# A minibinder against a glycerophosphodiester phosphodiesterase family protein

We start with this 88-residue minibinder: QPPRQTVRIFDPDGGERPVDIPLPPGLRIIILMPGEDETAEEAMERFLERNPAQVPVDDDGDEPLTREERDRLLDEILKVLRSLAALQ

It sits against a glycerophosphodiester phosphodiesterase family protein from Gammaproteobacteria, possibly just one domain of it: MNKILNALCLLATAGAWAAPQLIAHRGGTGDAPENTLPAIKLALENNAEAIWVTVQLSRDGVPVLYRSSDLSALTNSEGKVSSLTAAELAKVDAGWKWGDDSHPWRGKQATIPTLQSVLQQWPHTFFYI

Here is the predicted structure of the unmutated complex.
């Protein structure tokens, strides 16, 4: 108990933030579709110390989470993120192509989230953007 | 008054700069700015050379942003962060 507390104090006393040892890329892709709210939730439940997400701008200038240059790479939509508004992107299924044959995330509302919604939902988390 | 939190930006030339935005306590943000013709994955790899961590990164990088697109994206990200600070 005391040794754990001392280690935490040492991490907290560094003049800069303590560097994480495990960073979940794209919100962790092993259990859920990348860069979605479910992926971030699961990565944190699996003890990721930080979450690395990729951000692009929607047509209306809103930061949203999506990595690929084309929506067809992962979703049931096509074209660039910059061709749709954030409201339209919120309806795009980013779980559409995930998984092998069963596609367990289709229709599960794993959509393209705004950066703001992510940061509001996890206001005590370490993010790389 | 909540503790001040800083946002840190790692620029492509290796520079690091804080941005004075009072985020919620415990929310920590590092922004990794890709360089010219650099993907986000390449920027993270460059960052990790100096700041080791376990990141399961694949080589599946995508199209780099232009300088104008990158700068605009940063501006909009900072607006989101400032908006969150205002909601405190």
């Amino acid at each position: 108990m005391n040794k754990i507390l001392n280690a935490l104090c040492l991490l907290a006393t560094a003049g800069a933030w303590a560097a994480p040892q495990l960073i979940a890329h794209r919100g962790g892709t092993g259990d859920a579709p990348e860069n979605t709210l479910p992926a971030i939730k699961l990565a944190l439940e699996n003890n990721a110390e930080a979450i690395w997400v990729t951000v692009q701008l929607s047509r209306d200038g809103v930061p949203v989470l999506y990595r690929s240059s084309d929506l067809s790479a992962l979703t049931n939509s096509e074209g660039k993120v910059s061709s749709l508004t954030a409201a339209e992107l919120a309806k795009v299924d980013a779980g559409w192509k995930w998984g092998d044959d069963s596609h367990p995330w289709r229709g599960k509302q794993a959509t393209i989230p705004t950066l703001q919604s992510v940061l509001q939902q996890w206001p005590h988390t370490f993010f790389y953007i | 008054q909540p503790p001040r939190q800083t946002v840190r930006i790692f620029d492509p030339d290796g520079g690091e700069r804080p941005v004075d935005i009072p985020l919620p306590p415990g929310l920590r943000i590092i922004i990794l700015m890709p360089g010219e013709d650099e993907t986000a994955e390449e920027a993270m790899e460059r960052f990790l050379e100096r700041n080791p961590a376990q990141v399961p990164v694949d080589d599946d990088g995508d199209e780099p942003l232009t300088r104008e697109e990158r700068d605009r994206l940063l501006d909009e990200i900072l607006k989101v962060l400032r908006s969150l600070a205002a909601l405190q």

Every structure here is modeled, and every verdict on binding is predicted from those models rather than measured.

The binder's third strand pairs with target Thr125 to Ile129. Its first helix covers target Trp52 and Tyr128, an acidic loop faces target Arg26 and Arg67, and its second helix lies across target Leu57, Leu115 and Leu119. Each variant makes substitutions in the best binder so far, the incumbent.

## The arginine patch and the paired strands

Introducing p.Glu41Asp, p.Gln54Asp and p.Asp62Gln raises the binder's predicted affinity. The shorter Asp41 keeps the salt bridge to target Arg67 and adds target Arg26 and Trp52 as partners. Binder Gln62 hydrogen-bonds to the target's Arg67 backbone, while position 54 loses its backbone pairing. A better fit around the arginines may outweigh that loss, though we cannot credit any single substitution. All three carry forward.

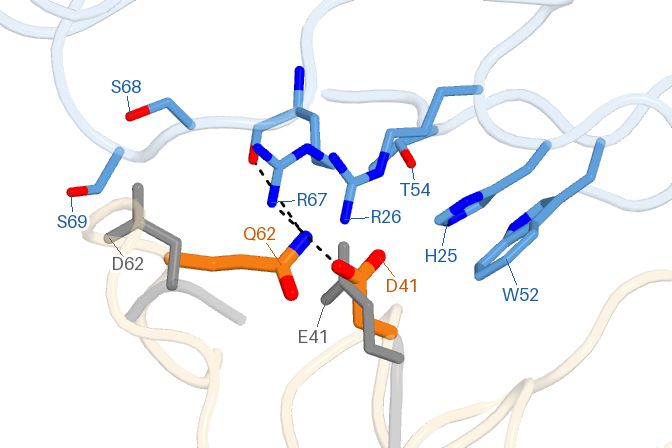
Here are p.Glu41Asp and p.Asp62Gln near target Arg26, Trp52 and Arg67, with old side chains gray, new ones orange and target residues blue. Each close-up shows one of several predicted models, with close polar atoms joined by dashes; the discussion ignores those that don't recur across predictions.

If we introduce p.Arg28Val, p.Asp41Glu and p.Glu76Ala, binding is predicted to weaken. Binder Val28 preserves the strand pairing but lacks arginine's reach to target Trp17, and binder Gln62 loses its hydrogen bond. Either loss could matter, since binder positions 41 and 76 keep their partners.

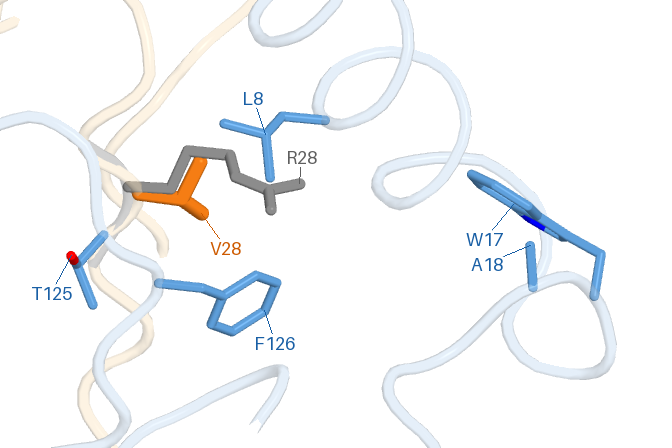
We see p.Arg28Val near target Trp17 and Phe126.

The complex bearing p.Gln5Glu, p.Thr6Pro and p.Leu27Gln is expected to be about as tight as the incumbent's, so the incumbent stays. Binder position 5 lets go of target Trp17. Binder Gln27 trades packing against target Leu119 and Phe127 for a hydrogen bond to the target's Trp122 backbone, and nearby strand pairing frays. The contacts do not explain why this costs so little.

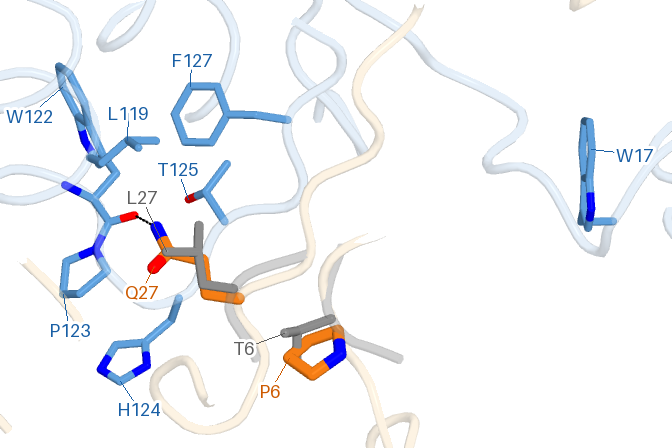
We see p.Leu27Gln and p.Thr6Pro with target Trp17, Trp122 and Phe127.

The variant with p.Leu27Gln, p.Asp41Glu and p.Glu63Pro is predicted to bind less tightly than the incumbent. Pairing with target Thr125 again comes undone, binder Glu41 loses target Arg26 and Trp52, and binder Pro63 cannot form the salt bridge to target Lys80. Any of these could contribute.

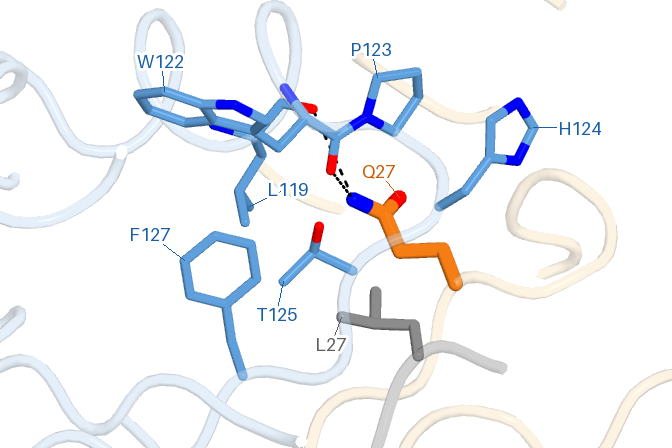
This is p.Leu27Gln beside target Leu119, Trp122 and Pro123.

Introducing p.Leu27Ile alone lowers predicted affinity. Isoleucine keeps the backbone hydrogen bond to target Pro123 but loses leucine's contacts with target Leu119 and Phe127. Both side chains are hydrophobic and equal in size, so shape appears to matter.

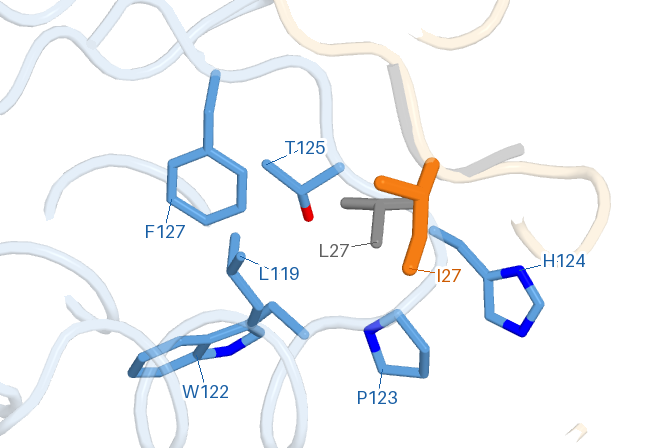
Here p.Leu27Ile appears with target Leu119, Pro123 and Phe127.

## The helix faces and their flanking loops

If we introduce p.Thr6Val, p.Met44Tyr and p.Asp60Glu, binding is expected to weaken. Binder Tyr44 gains a hydrogen bond to target His25 but loses target Ile23. Binder Glu60 gives up aspartate's salt bridges to target Arg26 and Arg67, suggesting that charge needs the proper reach, although that substitution is not isolated.

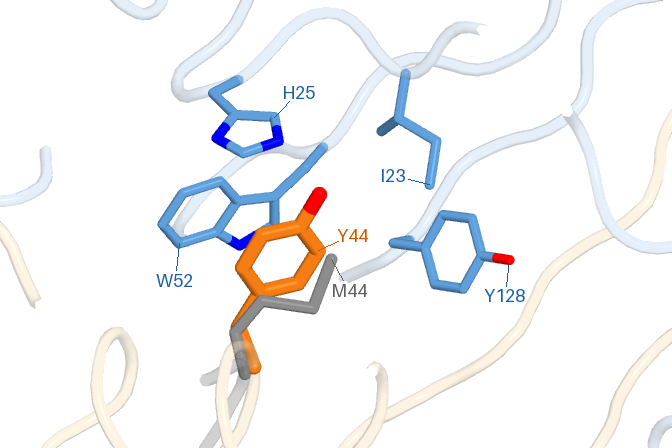
We see p.Met44Tyr among target Ile23, His25, Trp52 and Tyr128.

The complex bearing p.Arg8Tyr, p.Glu63Arg and p.Ile77Thr is predicted to be looser. Binder position 8 leaves target Trp17, and reversing the charge at 63 removes the salt bridge to target Lys80. The smaller, polar Thr77 only grazes target Val55 and Leu115, a hydrophobic surface that probably suits isoleucine better.

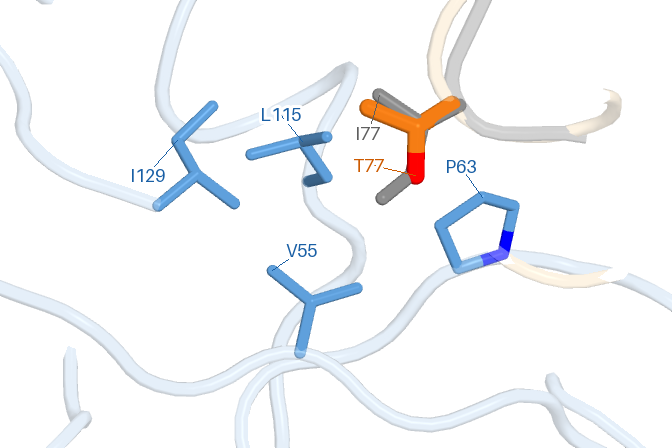
This is p.Ile77Thr near target Val55, Pro63 and Leu115.

The p.Leu87Gln variant is predicted to bind more tightly than the incumbent. Leucine, at the end of the second helix, hardly meets target Gln120, whereas glutamine hydrogen-bonds to it. Matching amide to amide plausibly explains the gain, and this variant becomes the incumbent.

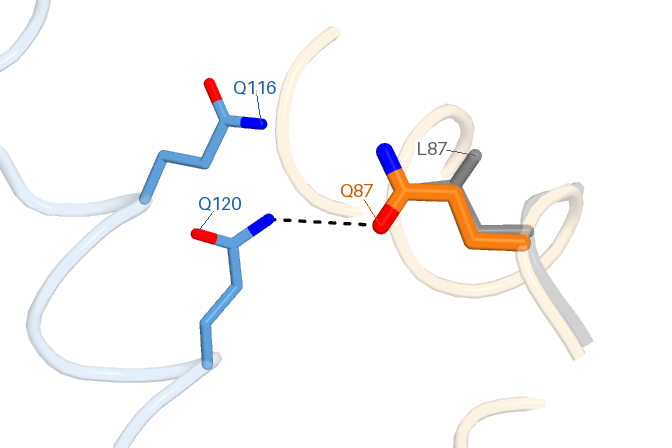
Here p.Leu87Gln appears with target Gln116 and Gln120.

Introducing p.Leu27Gln by itself lowers predicted affinity. Glutamine again finds the backbone of target Trp122, while packing on target Phe127 and pairing with target Thr125 disappear. The new bond apparently cannot repay those losses here, and companion substitutions may have masked the cost in the earlier tie.

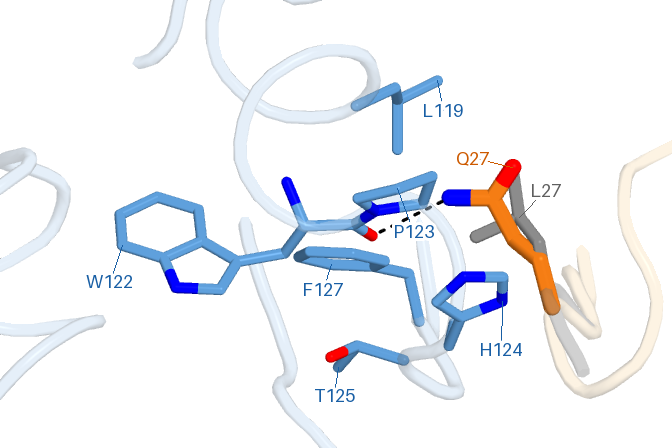
The old binder is overlaid on the new pose at p.Leu27Gln, near target Trp122, Thr125 and Phe127.

If we introduce p.Asn51His, predicted binding stays about the same. Neither side chain makes lasting contact with the target from this loop, which fits the result. We keep the incumbent.

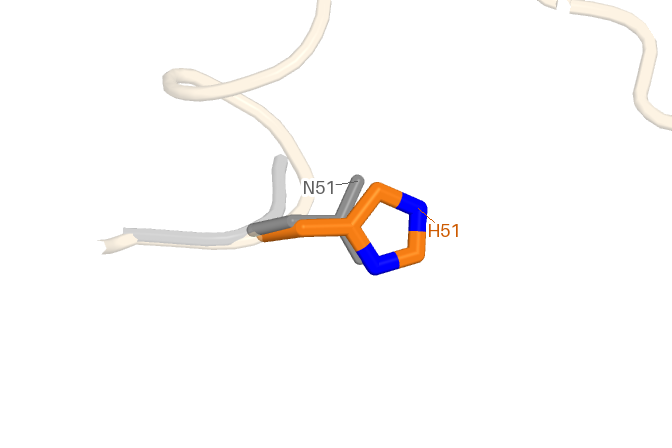
This overlay shows p.Asn51His, with no target residue close enough to draw.

The complex bearing p.Glu63Pro is expected to be looser. Glutamate rests on target Ser69 and pairs with target Lys80, whereas proline offers no charge and only brushes the serine. The loop finds other hydrogen bonds, but they seem not to compensate.

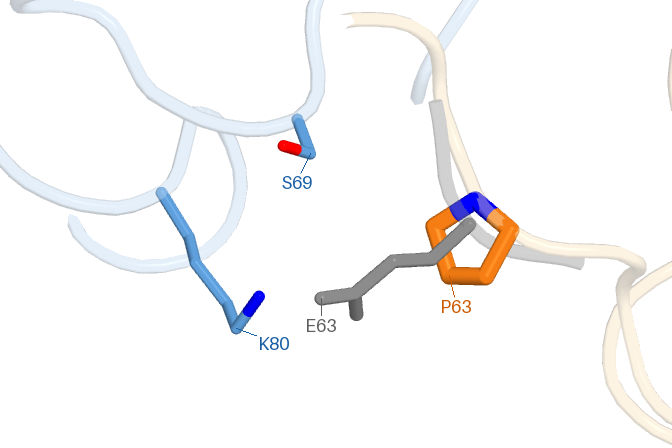
We see p.Glu63Pro beside target Ser69 and Lys80.

The variant combining p.Leu27Gln, p.Ala53Ile and p.Glu63Pro is predicted to bind far less tightly. Contacts with target Phe127, Thr125 and Lys80 vanish together, and binder Ile53 finds no stable partner. The substitutions at 27 and 63 each hurt alone, so their costs probably accumulate.

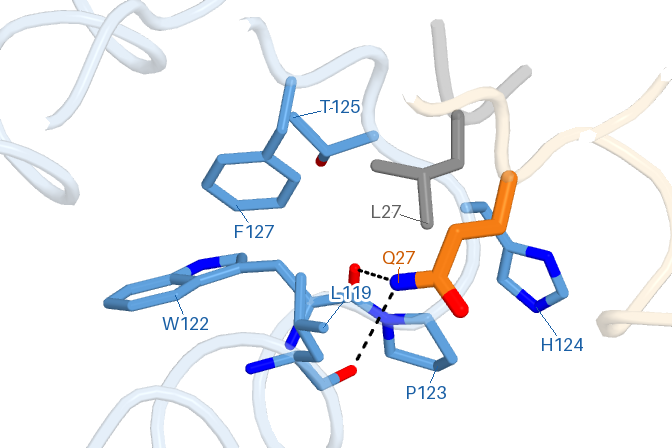
This is p.Leu27Gln with target Leu119, Trp122 and Phe127.

Introducing p.Leu27Gln, p.Leu32Ile and p.Glu76Arg lowers predicted affinity. We see the familiar fraying at target Thr125, while binder Ile32 loses leucine's packing on target Tyr128. Binder Arg76 adds a hydrogen bond to the target's Gly61 backbone, apparently too little to offset losses at both ends of the strand.

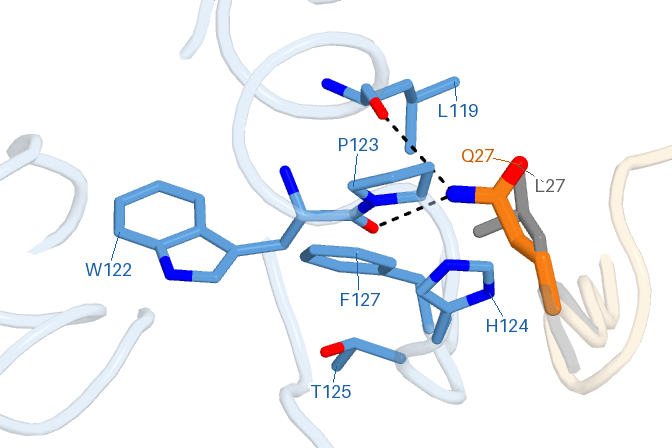
Here p.Leu27Gln appears with target Trp122, Pro123 and His124.

If we introduce p.Arg8Glu, p.Arg72Ala and p.Ser83Met, binding is predicted to weaken sharply. The binder's arginines lie against target Trp17 and Leu57, and their replacements largely abandon that packing. Binder Met83, like serine, only skims target Gln116. Arginine's long side chain may be serving as a packing surface here.

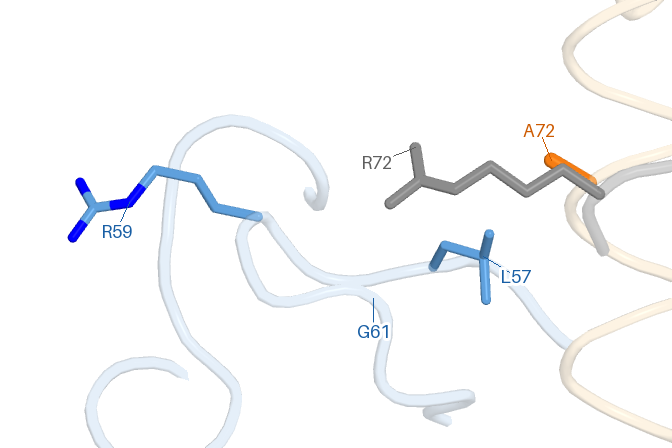
We see p.Arg72Ala near target Leu57, Arg59 and Gly61.

The complex bearing p.Ile31Arg, p.Asp58Leu and p.Leu73Ile is expected to be far looser. Binder Arg31 loses hydrophobic contact with target Ile129, and binder Leu58 cannot form a salt bridge to target Arg26. Binder Ile73 keeps target Leu57 but loses target Val55 and Gln56. The whole pose shifts, so blame is hard to divide.

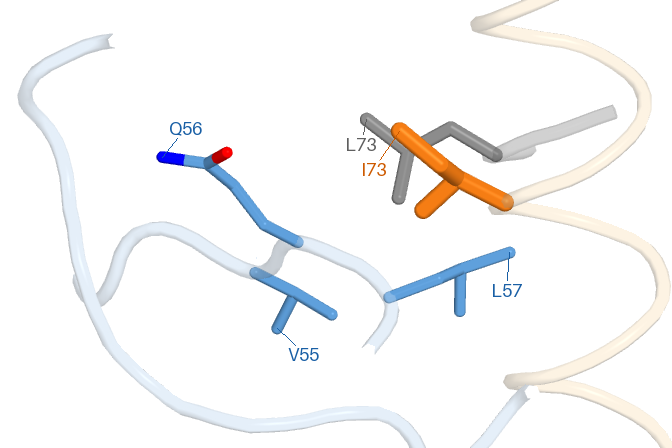
This is p.Leu73Ile beside target Val55, Gln56 and Leu57.

## Around target Ile23, Trp52 and Tyr128

The p.Pro52Tyr variant is predicted to bind less tightly than the incumbent. Proline touches target Asn6, while tyrosine reaches target Cys9, Leu10, Leu11 and Pro20. Meanwhile binder Val55 leaves target Ile23 and Trp52, and binder Leu32 leaves target Tyr128. Proline's rigidity may hold the loop where other residues pack well.

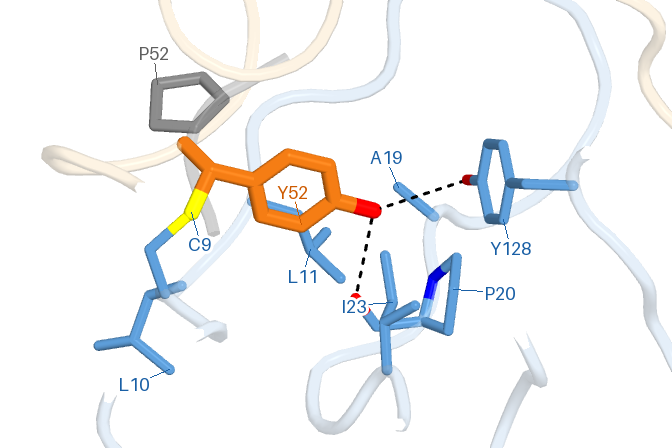
Here p.Pro52Tyr appears with target Cys9, Leu10, Leu11 and Pro20.

Introducing p.Met44Glu lowers predicted affinity. Methionine lies against target Trp52 and Tyr128. Glutamate keeps the tryptophan and hydrogen-bonds to target His25, but loses the tyrosine. This aromatic patch probably prefers a flexible, nonpolar partner.

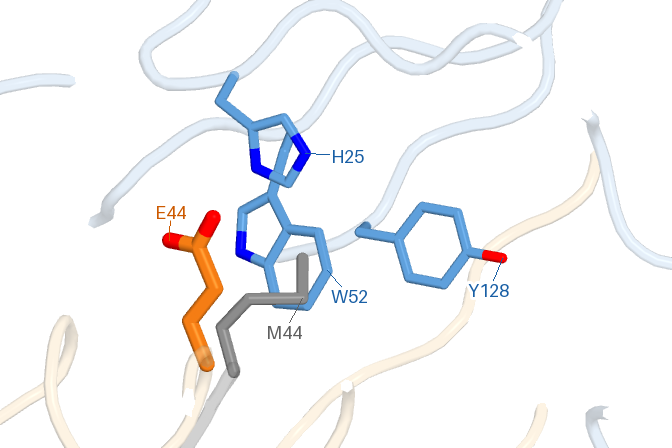
We see p.Met44Glu among target His25, Trp52 and Tyr128.

If we introduce p.Ala53Asp, binding is expected to weaken. Alanine only grazes target Ile23, and aspartate has no persistent partner. Yet binder Ile31, Leu32 and Val55 all lose packing, so the cost may be indirect.

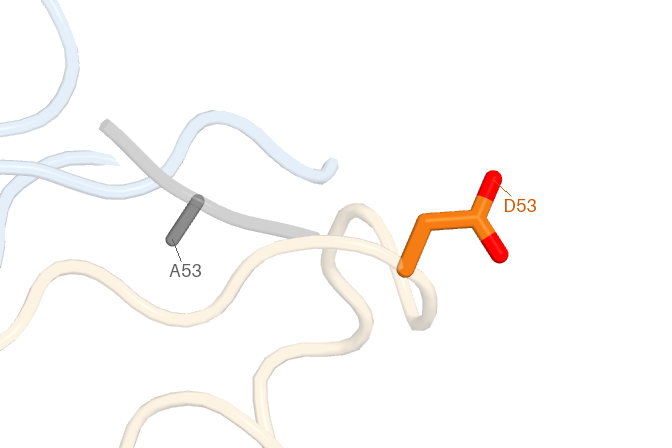
This overlay shows p.Ala53Asp, with no target residue close enough to draw.

## What this target wants

The best design carries p.Glu41Asp, p.Gln54Asp, p.Asp62Gln and p.Leu87Gln. Its interface is confidently modeled, and its predicted binding is far better than the starting design's.

Its sequence is: QPPRQTVRIFDPDGGERPVDIPLPPGLRIIILMPGEDETADEAMERFLERNPADVPVDDDGQEPLTREERDRLLDEILKVLRSLAAQQ

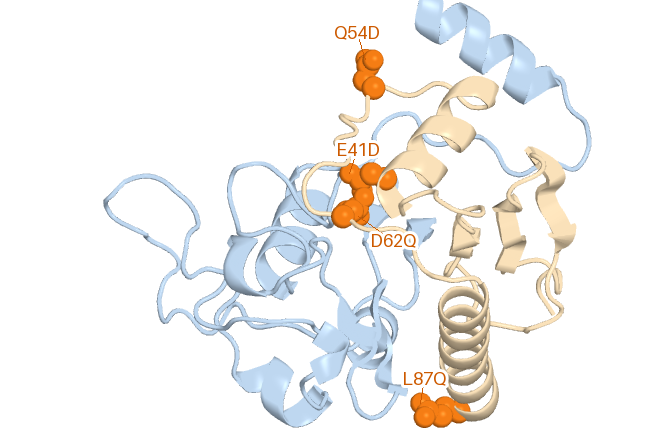
The whole complex shows the target in pale blue and the binder in pale orange, with side chains changed from the start as orange spheres.

The predictions favor a binder strand paired along target Thr125 to Ile129, hydrophobic from binder positions 29 to 32 and preceded by Leu27 against target Phe127. They favor methionine at binder position 44 against the aromatic patch, with proline at 52 and alanine at 53 nearby.

On polar surfaces, they favor binder Glu63 facing target Lys80 and binder Gln87 facing target Gln120. Grouped substitutions give less certain support for binder aspartates at 41, 58 and 60 and glutamine at 62 around the target's arginines. The same caution applies to binder Leu73 and Ile77, and to the packing arginines at 8, 28 and 72.

The predictions argue against isoleucine or glutamine at binder position 27, negative charge at 44 or 53, tyrosine at 52 and removing the acid at 63. They favor a new hydrogen bond where it leaves existing packing and backbone pairing intact.